Editing a nanobody against glutathione S-transferase 1

Our target is glutathione S-transferase 1 from Spirurina: MPSYKLYYFDMMGRAETIRLIFAQAGIPYEDFRIQKEDWPTKYKSKMPFGQVPVLEVDGKMLSQSTAIALYLAKKFDLVGENEWEFAQVEELFGVATDLTTHALPWFKCEDAAKKKELMADFEREHLIPTFRRLEGILATNNTGYFVGKRLTAADLNMLCMIGLFGSLFPNSIVRLTHLIHFKDRMMTLPKIKEWIETRPKTDF

Our starting binder is this nanobody: EVQLVESGGGLVQPGRSLTLSCAASGFTISGYVLGWYRQAPGKQRELVAAISGVGTGYADSVKGRFTISRDNAKNSIYLQMNSLRPEDTALYYCAAERLMNFRPYWGQGTQVTVSS

The predicted pose of the binder on its target:
């Protein structure tokens, strides 16, 4: 069995989907949480592209949160039943990446008044339309999962996405009963529930 | 010990108002996403209203009639329910959840019955 070490900060952020994939698979790994003061001096220059998350597999480093998640998803049978379902998993990772990219301006904004304006624009232009489309996907598929008839990495990624943005922006989710029930359903998965209950508690 | 204790439920006539209160103890509600849920007999529990540091959200069935609020100093959450209808009859729960924790603290519920 390969040796796995995940490098990220002490937060959920872009690493949490990866941690959920490990938890669901029941595969041991080192959850290495870099201290912020150590990042610029001890770790940044050692990373393939100067960024985290990074997964080390038997000493070889892979960067990019989506690439890491999909690599592990293939290894741990979280990619659906066929090529089309895997393409849908990839599509949904792309949707989540687009949404987080649109969130960056307000997430990084220091000016409280401007941040509020940017958050409102983000919710109206990106979050609400995306969540409504995701609601439709769950309603049409009607299996409790986003892709096919069983759990994939797309579900774990969407749990993180919905949990972050749905909670922060209540108006985006309060009327979307399939998304709300999806959150509840994911918490019935024993390994997911156990990880969420025992993981380090952080704000993001 | 963490607790959420709802109060303010009761029997009211259609068109009247009620204010539900939820007192939190054992934790500070600041930093939590706060919500009111309801469950009518034979139905699934539904989210009625939620409040975060960013804003609020309401189910369509209650929008314009219900208002969620919080008072961090009193560590309490409120639901002002105006223009009550028979279909609002349900057991109402408050909930508090840290972002992405997915395991809210729940209250025991308070019954609201809207009937002539």
């Amino acid at each position: 069995m390969p040796s796995y070490k995940l490098y990220y900060f002490d937060m959920m952020g872009r690493a949490e989907t990866i941690r959920l994939i490990f938890a669901q698979a029941g595969i041991p790994y080192e959850d290495f949480r870099i201290q912020k003061e150590d990042w610029p001096t001890k770790y940044k220059s050692k990373m393939p592209f100067g960024q985290v998350p990074v997964l080390e597999v038997d000493g070889k480093m892979l960067s990019q949160s989506t690439a890491i998640a999909l690599y592990l998803a293939k290894k741990f049978d979280l990619v659906g039943e066929n090529e089309w379902e895997f393409a849908q998993v990839e599509e949904l990772f792309g949707v989540a990446t687009d949404l987080t990219t649109h969130a960056l301006p307000w997430f990084k904004c220091e000016d409280a008044a401007k941040k509020k304006e940017l958050m409102a624009d983000f919710e109206r232009e990106h979050l609400i339309p995306t969540f409504r489309r995701l609601e439709g996907i769950l309603a049409t598929n009607n299996t409790g999962y986003f892709v096919g008839k069983r759990l994939t990495a797309a579900d774990l990624n969407m749990l993180c996405m919905i949990g972050l943005f749905g909670s922060l922006f209540p108006n985006s989710i309060v009327r979307l009963t399939h998304l709300i029930h999806f959150k509840d359903r994911m918490m019935t998965l024993p390994k997911i529930k156990e990880w969420i209950e025992t993981r380090p508690k952080t704000d993001f | 010990e963490v607790q959420l204790v709802e109060s303010g439920g009761g029997l009211v006539q259609p068109g009247r108002s009620l204010t539900l209160s939820c007192a939190a103890s054992g934790f500070t509600i600041s930093g939590y996403v706060l919500g009111w849920y309801r469950q009518a007999p034979g139905k699934q529990r539904e989210l009625v209203a939620a409040i975060s540091g960013v804003g609020t959200g309401y189910a369509d069935s209650v929008k314009g009639r219900f208002t969620i609020s919080r008072d961090n100093a009193k560590n309490s959450i409120y639901l002002q329910m105006n223009s009550l209808r028979p279909e609002d009859t349900a057991l109402y729960y408050c909930a508090a959840e840290r972002l992405m924790n997915f395991r809210p603290y729940w209250g025991q519920g308070t019954q609201v019955t809207v009937s002539s």

The site is mostly helical, with neighboring loops. We number each chain sequentially, without an antibody scheme. The binder's CDR3 sets L99, M100 and F102 against a largely nonpolar surface around target G163 and L164. CDR2 meets target L168, F169 and P170, while the framework reaches target V174, R175, I180 and H181. All the structures and effects here come from a prediction model, and real binding may differ. Each design edits the running best, which for now is the starting nanobody.

1. We begin with G55T+T56Q, and the predicted effect is strongly negative. Binder G55 only grazes target P170, whereas T55 rests on target F169 and hydrogen bonds to the backbone of target L168. However, binder S52 loses its bond to that backbone, and binder V54 leaves both residues. Position 56 stays peripheral. The threonine may be gaining contacts at its neighbors' expense.

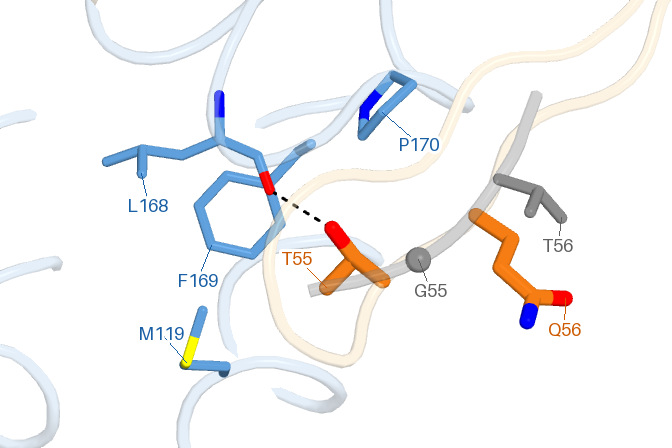
G55T+T56Q is shown near target L168, F169 and P170, with old side chains gray, new ones orange and target residues blue. The close-ups each come from a single predicted structure, whose polar contacts are dashed; the discussion ignores those that don't recur across predictions.

2. I51F+L99N has a negative predicted effect. Binder L99 lies against target L164, S167, L168 and F204, and asparagine trades all that for a hydrogen bond to the backbone of target D203. Binder F51 finds no lasting contact, and the S52 bond disappears. A polar side chain probably suits this greasy patch poorly, though either edit could be responsible.

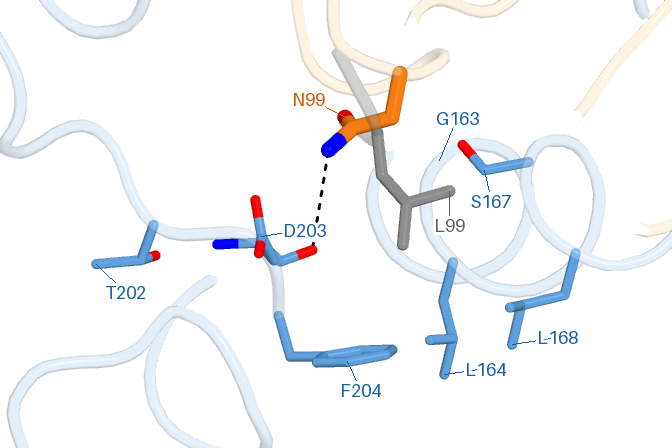
L99N is shown with target L164, S167, L168, D203 and F204.

3. For T56Q+Y58F, the predicted effect is neutral. Binder position 56 skims target P170 and N171 either way, while F58 lacks the bond that the Y58 backbone makes to target R175. Since T56Q is tolerated here, G55T becomes the likelier cause of the loss in design 1. We keep the starting nanobody.

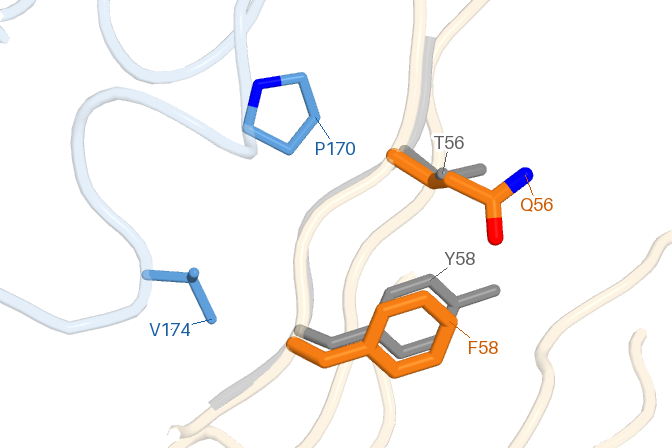
T56Q+Y58F appears beside target P170 and V174.

4. With V54F+M100T, the predicted effect is strongly negative. Binder M100 reaches target M12, C160, G163 and L164. The shorter threonine keeps only L164 of these, along with its backbone bond to target R199. Binder F54 holds on to target M119 but lets go of L168 and F169. Thinner nonpolar packing in both loops is a plausible explanation.

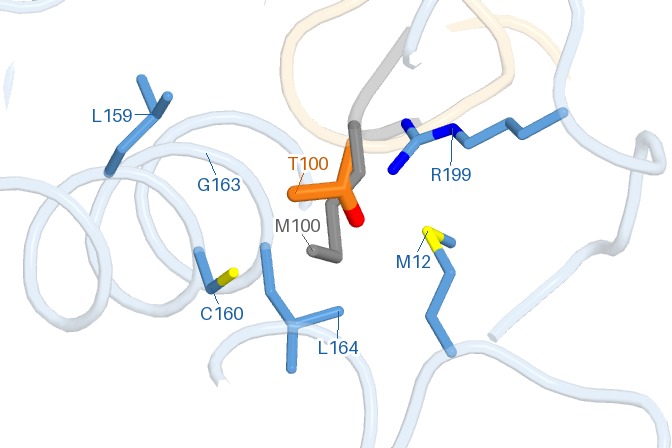
M100T is drawn with target M12, C160, G163, L164 and R199.

5. Next comes V54Q+G55Q, whose predicted effect is negative. Binder position 54 exchanges its packing against target M119, L168 and F169 for a hydrogen bond to target K116, and binder Q55 settles on target P170. Binder S52 shifts its bond from target L168 to S167, and binder R103 loses its salt bridge to target E197. The new contacts apparently fail to repay these losses.

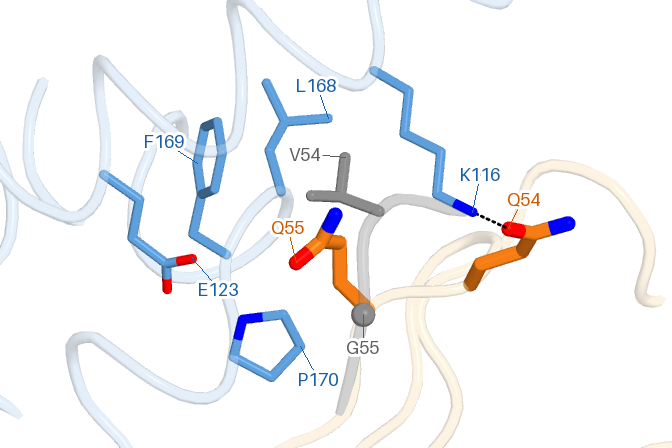
V54Q+G55Q is shown near target K116, L168, F169 and P170, with the old binder laid onto the new pose.

6. L99I+P104R gives a positive predicted effect. Binder I99 keeps leucine's contacts with target L164, S167 and L168, though not F204. Where proline has no steady partner, binder R104 forms a salt bridge with target D184, despite the like charge of target K183 nearby. Binder R103 releases target E197. The new bridge may explain the gain, but neither edit is tested alone. Both enter the running best.

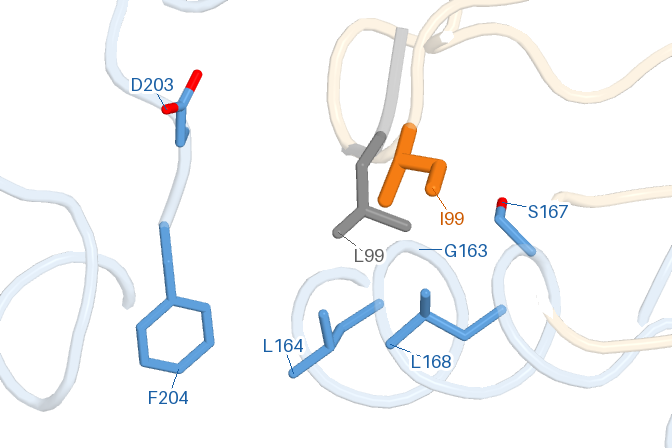
L99I appears among target L164, S167, L168 and F204.

7. The predicted effect of R98K+F102Y is neutral. Binder position 98 now only brushes target D203, with either side chain. Binder Y102 preserves the ring's packing against target L159, G163, K183, M187 and I196 and adds a hydrogen bond to the L159 backbone. That bond brings no evident advantage, and neither edit is kept.

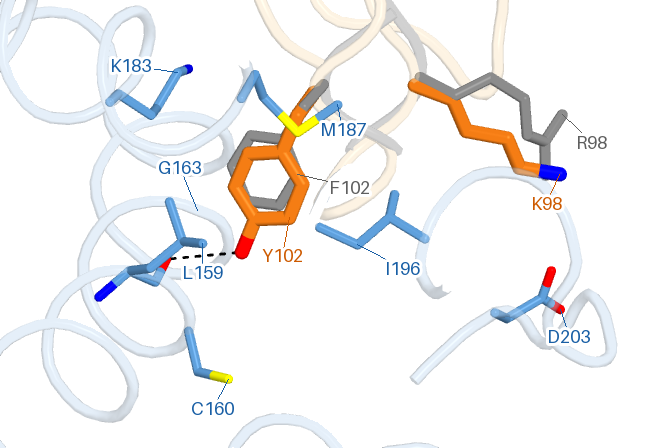
R98K+F102Y is shown with target L159, M187, I196 and D203.

8. For S52M+Y58D, the predicted effect is strongly negative. Beforehand, binder S52 bonds to the backbone of target L168 and sits against P170, while the binder's Y58 backbone bonds to target R175. The variant cannot be placed reliably, so we cannot read its contacts. Methionine lacks serine's hydroxyl and may be too large here.

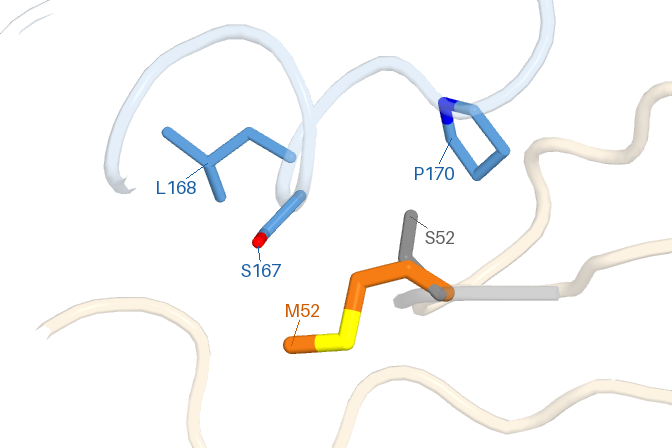
S52M is shown near target S167, L168 and P170, with the variant laid onto the earlier design's pose.

9. Y58D+R98H has a negative predicted effect. Binder D58 retains the backbone bond to target R175 and adds a salt bridge, while H98, like arginine, scarcely meets target D203. Elsewhere, binder I99 loses target L164, and binder M100 moves from target M12 and C160 toward D203 and F204. That rearrangement may outweigh the new charge pair.

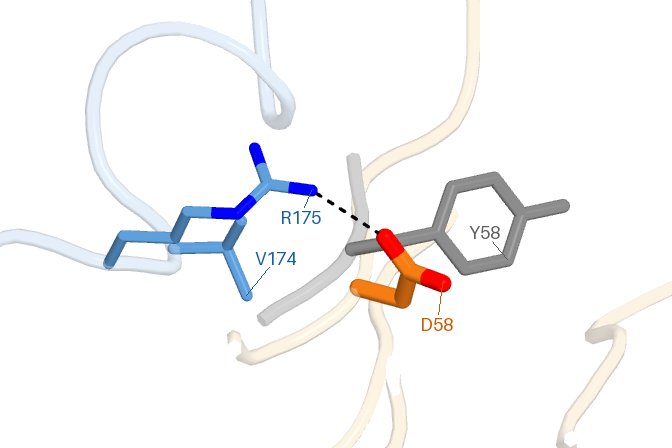
Y58D is drawn beside target V174 and R175.

10. With I99F+R104S, we see a strongly negative predicted effect. Binder F99 still meets target S167 and L168 but loses L164, and serine at 104 gives up the salt bridge to target D184. Binder R103 also approaches the like-charged target K201. Poorer packing and poorer charge pairing could both contribute.

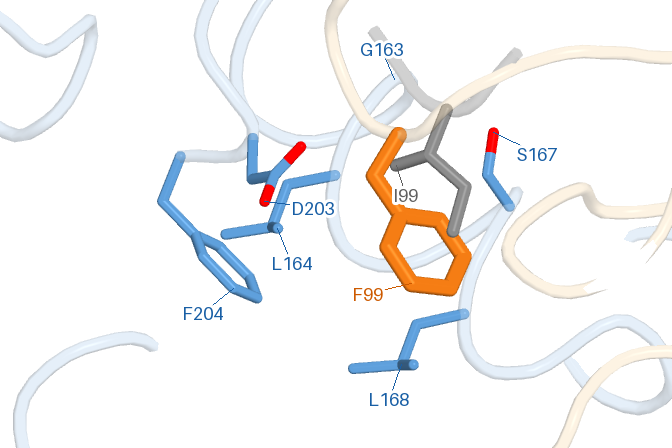
I99F is shown among target L164, S167, L168 and F204.

11. The predicted effect of S52I+V54W is strongly negative. In the running best, binder S52 and V54 together cover target M119, L168, F169 and P170. The variant has no dependable placement, leaving the cause uncertain. As in design 8, a larger nonpolar residue replaces the hydrogen-bonding serine, which suggests that its size or hydroxyl matters.

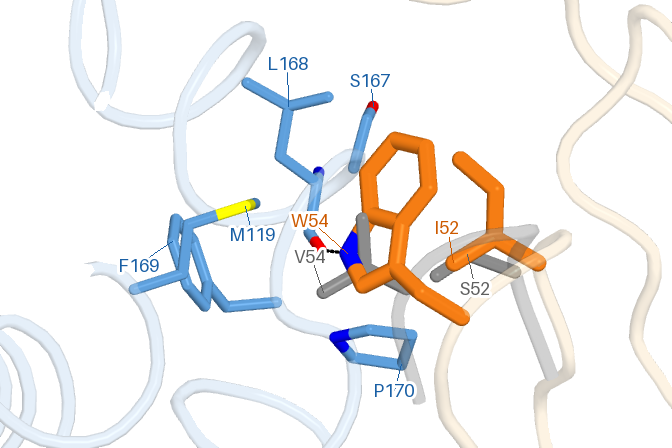
S52I+V54W appears with target M119, L168, F169 and P170.

12. Now take G53P+M100F, where the predicted effect is positive. Binder F100 lies against target L164, L168 and F204, giving up methionine's contacts with target M12, C160 and G163 and its backbone bond to R199. Binder N101 gains a bond to target R199, and binder E97 one to target S167, although binder V54, I99 and F102 each shed some packing. Position 53 has no steady contact before or after. The ring may suit this nonpolar patch, or proline may stiffen CDR2. We carry both edits forward.

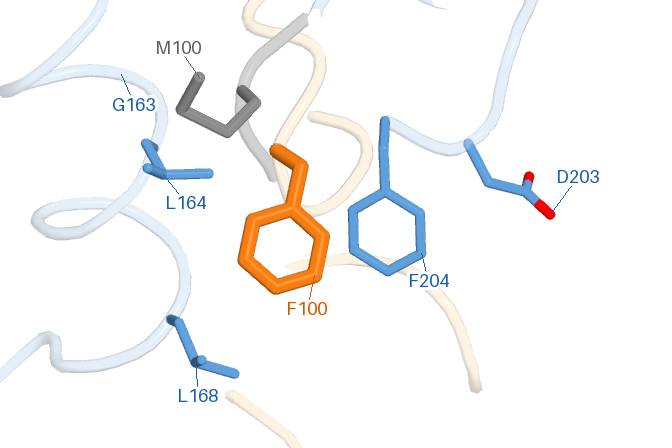
M100F is shown with target L164, L168 and F204, with the old binder laid onto the new pose.

13. V33I+G57A produces a strongly negative predicted effect. Binder I33 touches target S167 as valine does, and A57 turns glycine's glancing approach into packing against target P170 and N171. Meanwhile, binder L47 loses target I180, binder F100 shifts from target L168 toward M12, and binder N101 loses a bond to target R199. Even a little added bulk may change how the nanobody sits.

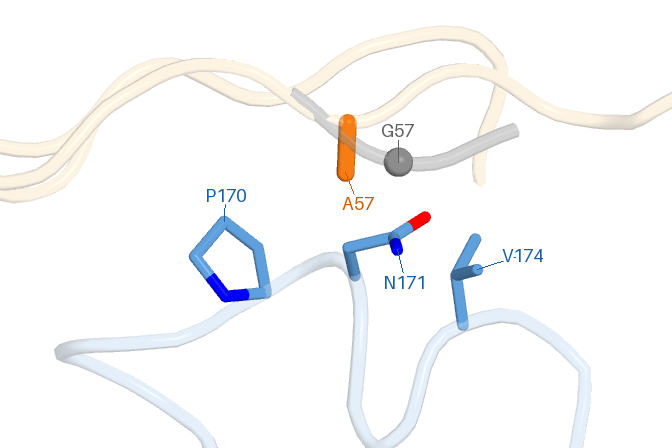
G57A is drawn near target P170, N171 and V174.

14. For G55L+Y58I, the predicted effect is strongly negative. Binder G55 originally skims target P170, and Y58 bonds through its backbone to target R175. The edited complex is too uncertain for contacts to explain the result. Still, every design replacing G55 has lost ground, always with a second edit, so the loop may need glycine's small size or flexibility.

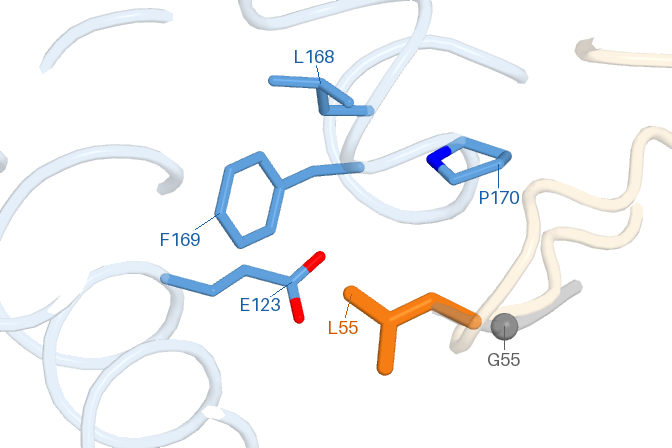
G55L appears near target E123, L168, F169 and P170.

15. With V33G+R103L, the predicted effect is positive. Binder R103 lies on target E197 but near the positive K201, whereas leucine packs against that lysine without repulsion. Binder G33 largely withdraws from target S167, where binder E97 swaps a hydrogen bond for packing, and binder F100 gains target W106 and F107. Charge relief and extra room may both help. This becomes the running best.

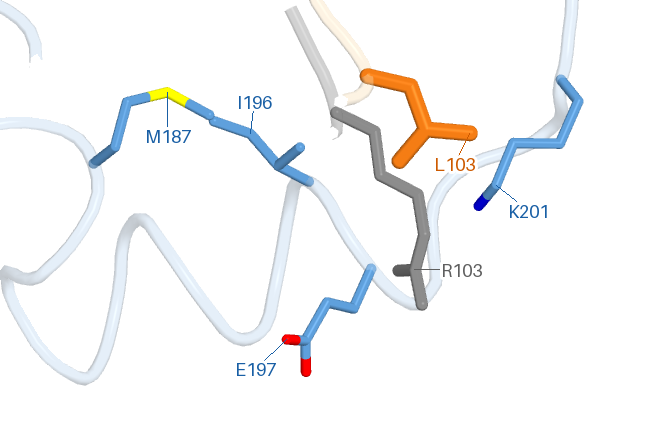
R103L is shown with target M187, I196, E197 and K201.

16. N101H+F102S comes out neutral in predicted effect. Binder H101 keeps asparagine's backbone-mediated bonds with target R199 and T202, loses the other R199 bond, and adds packing on target K201 and T202. Binder S102 retains only target M187 from the ring's broad footprint. Binder L103 gains target I196 and E197, and binder R104 gains target M187, perhaps compensating. The running best is unchanged.

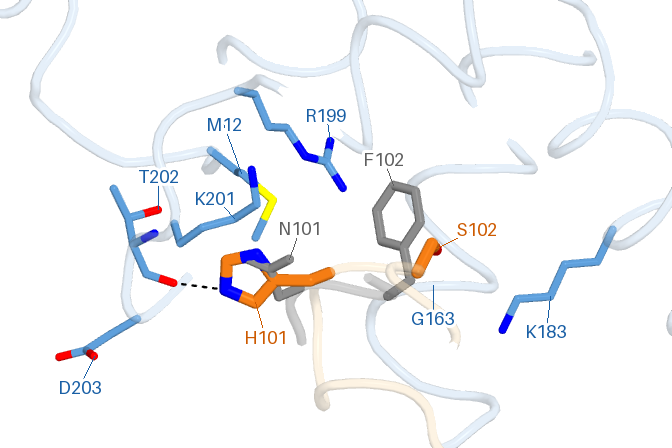
N101H+F102S is drawn with target M12, R199, K201 and T202.

17. The predicted effect of F100E+R104S is strongly negative. Binder E100 keeps target L164 and F204 but loses W106, F107 and L168, and a charge is probably costly in such nonpolar surroundings. As in design 10, serine at binder position 104 removes the salt bridge to target D184, so either edit could be to blame.

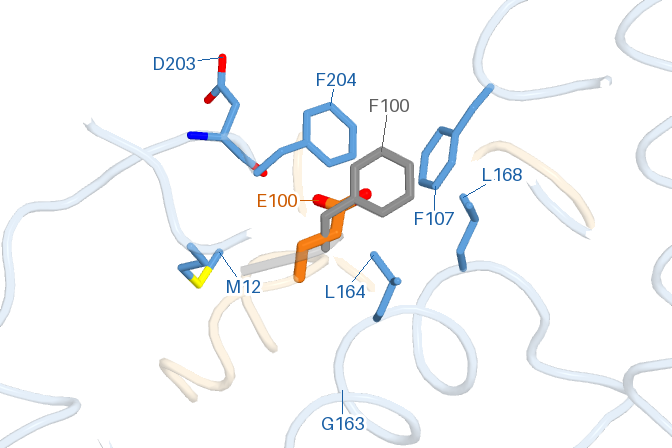
F100E appears among target F107, L164, L168 and F204.

The best overall is design 15, which carries V33G+G53P+L99I+M100F+R103L+P104R. Relative to the start, the predicted effect is strongly positive, and the interface is modelled with confidence.

Here is its sequence: EVQLVESGGGLVQPGRSLTLSCAASGFTISGYGLGWYRQAPGKQRELVAAISPVGTGYADSVKGRFTISRDNAKNSIYLQMNSLRPEDTALYYCAAERIFNFLRYWGQGTQVTVSS

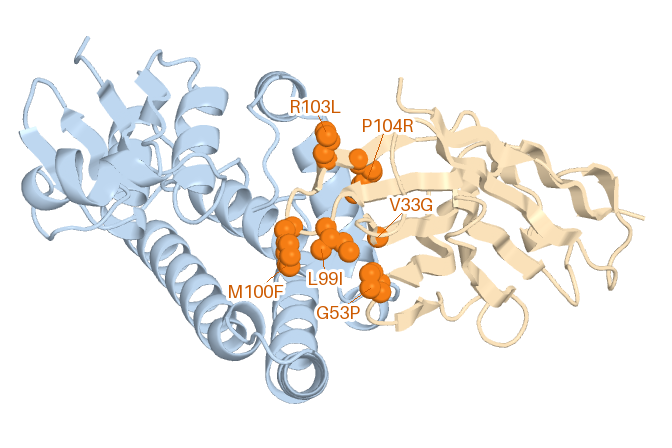
The whole final complex shows the target in pale blue and the binder in pale orange, with side chains that differ from the start as orange spheres.

So what does this target want? Our edits come in pairs, so preferences at single positions are inferences. In CDR3, the predictions favor an aliphatic residue at 99 beside target L168 and an aromatic ring at 100 against target W106, F107, L164, L168 and F204. They also favor uncharged leucine at 103 beside target K201 and arginine at 104 opposite target D184. Binder 101 bonds to target R199 and T202 as asparagine or histidine. Binder 102, despite its broad packing, accepts tyrosine, or even serine alongside H101.

Elsewhere in the binder, the predictions favor serine at 52 bonding to the backbone of target L168, proline at 53, compact nonpolar valine at 54, and glycines at 33, 55 and 57. The unedited framework holds target V174, R175, I180 and H181. The predictions disfavor added bulk at binder 52, 54, 55 and 57, polar replacements at 99 and 100, and new polar bonds gained at the cost of nonpolar packing.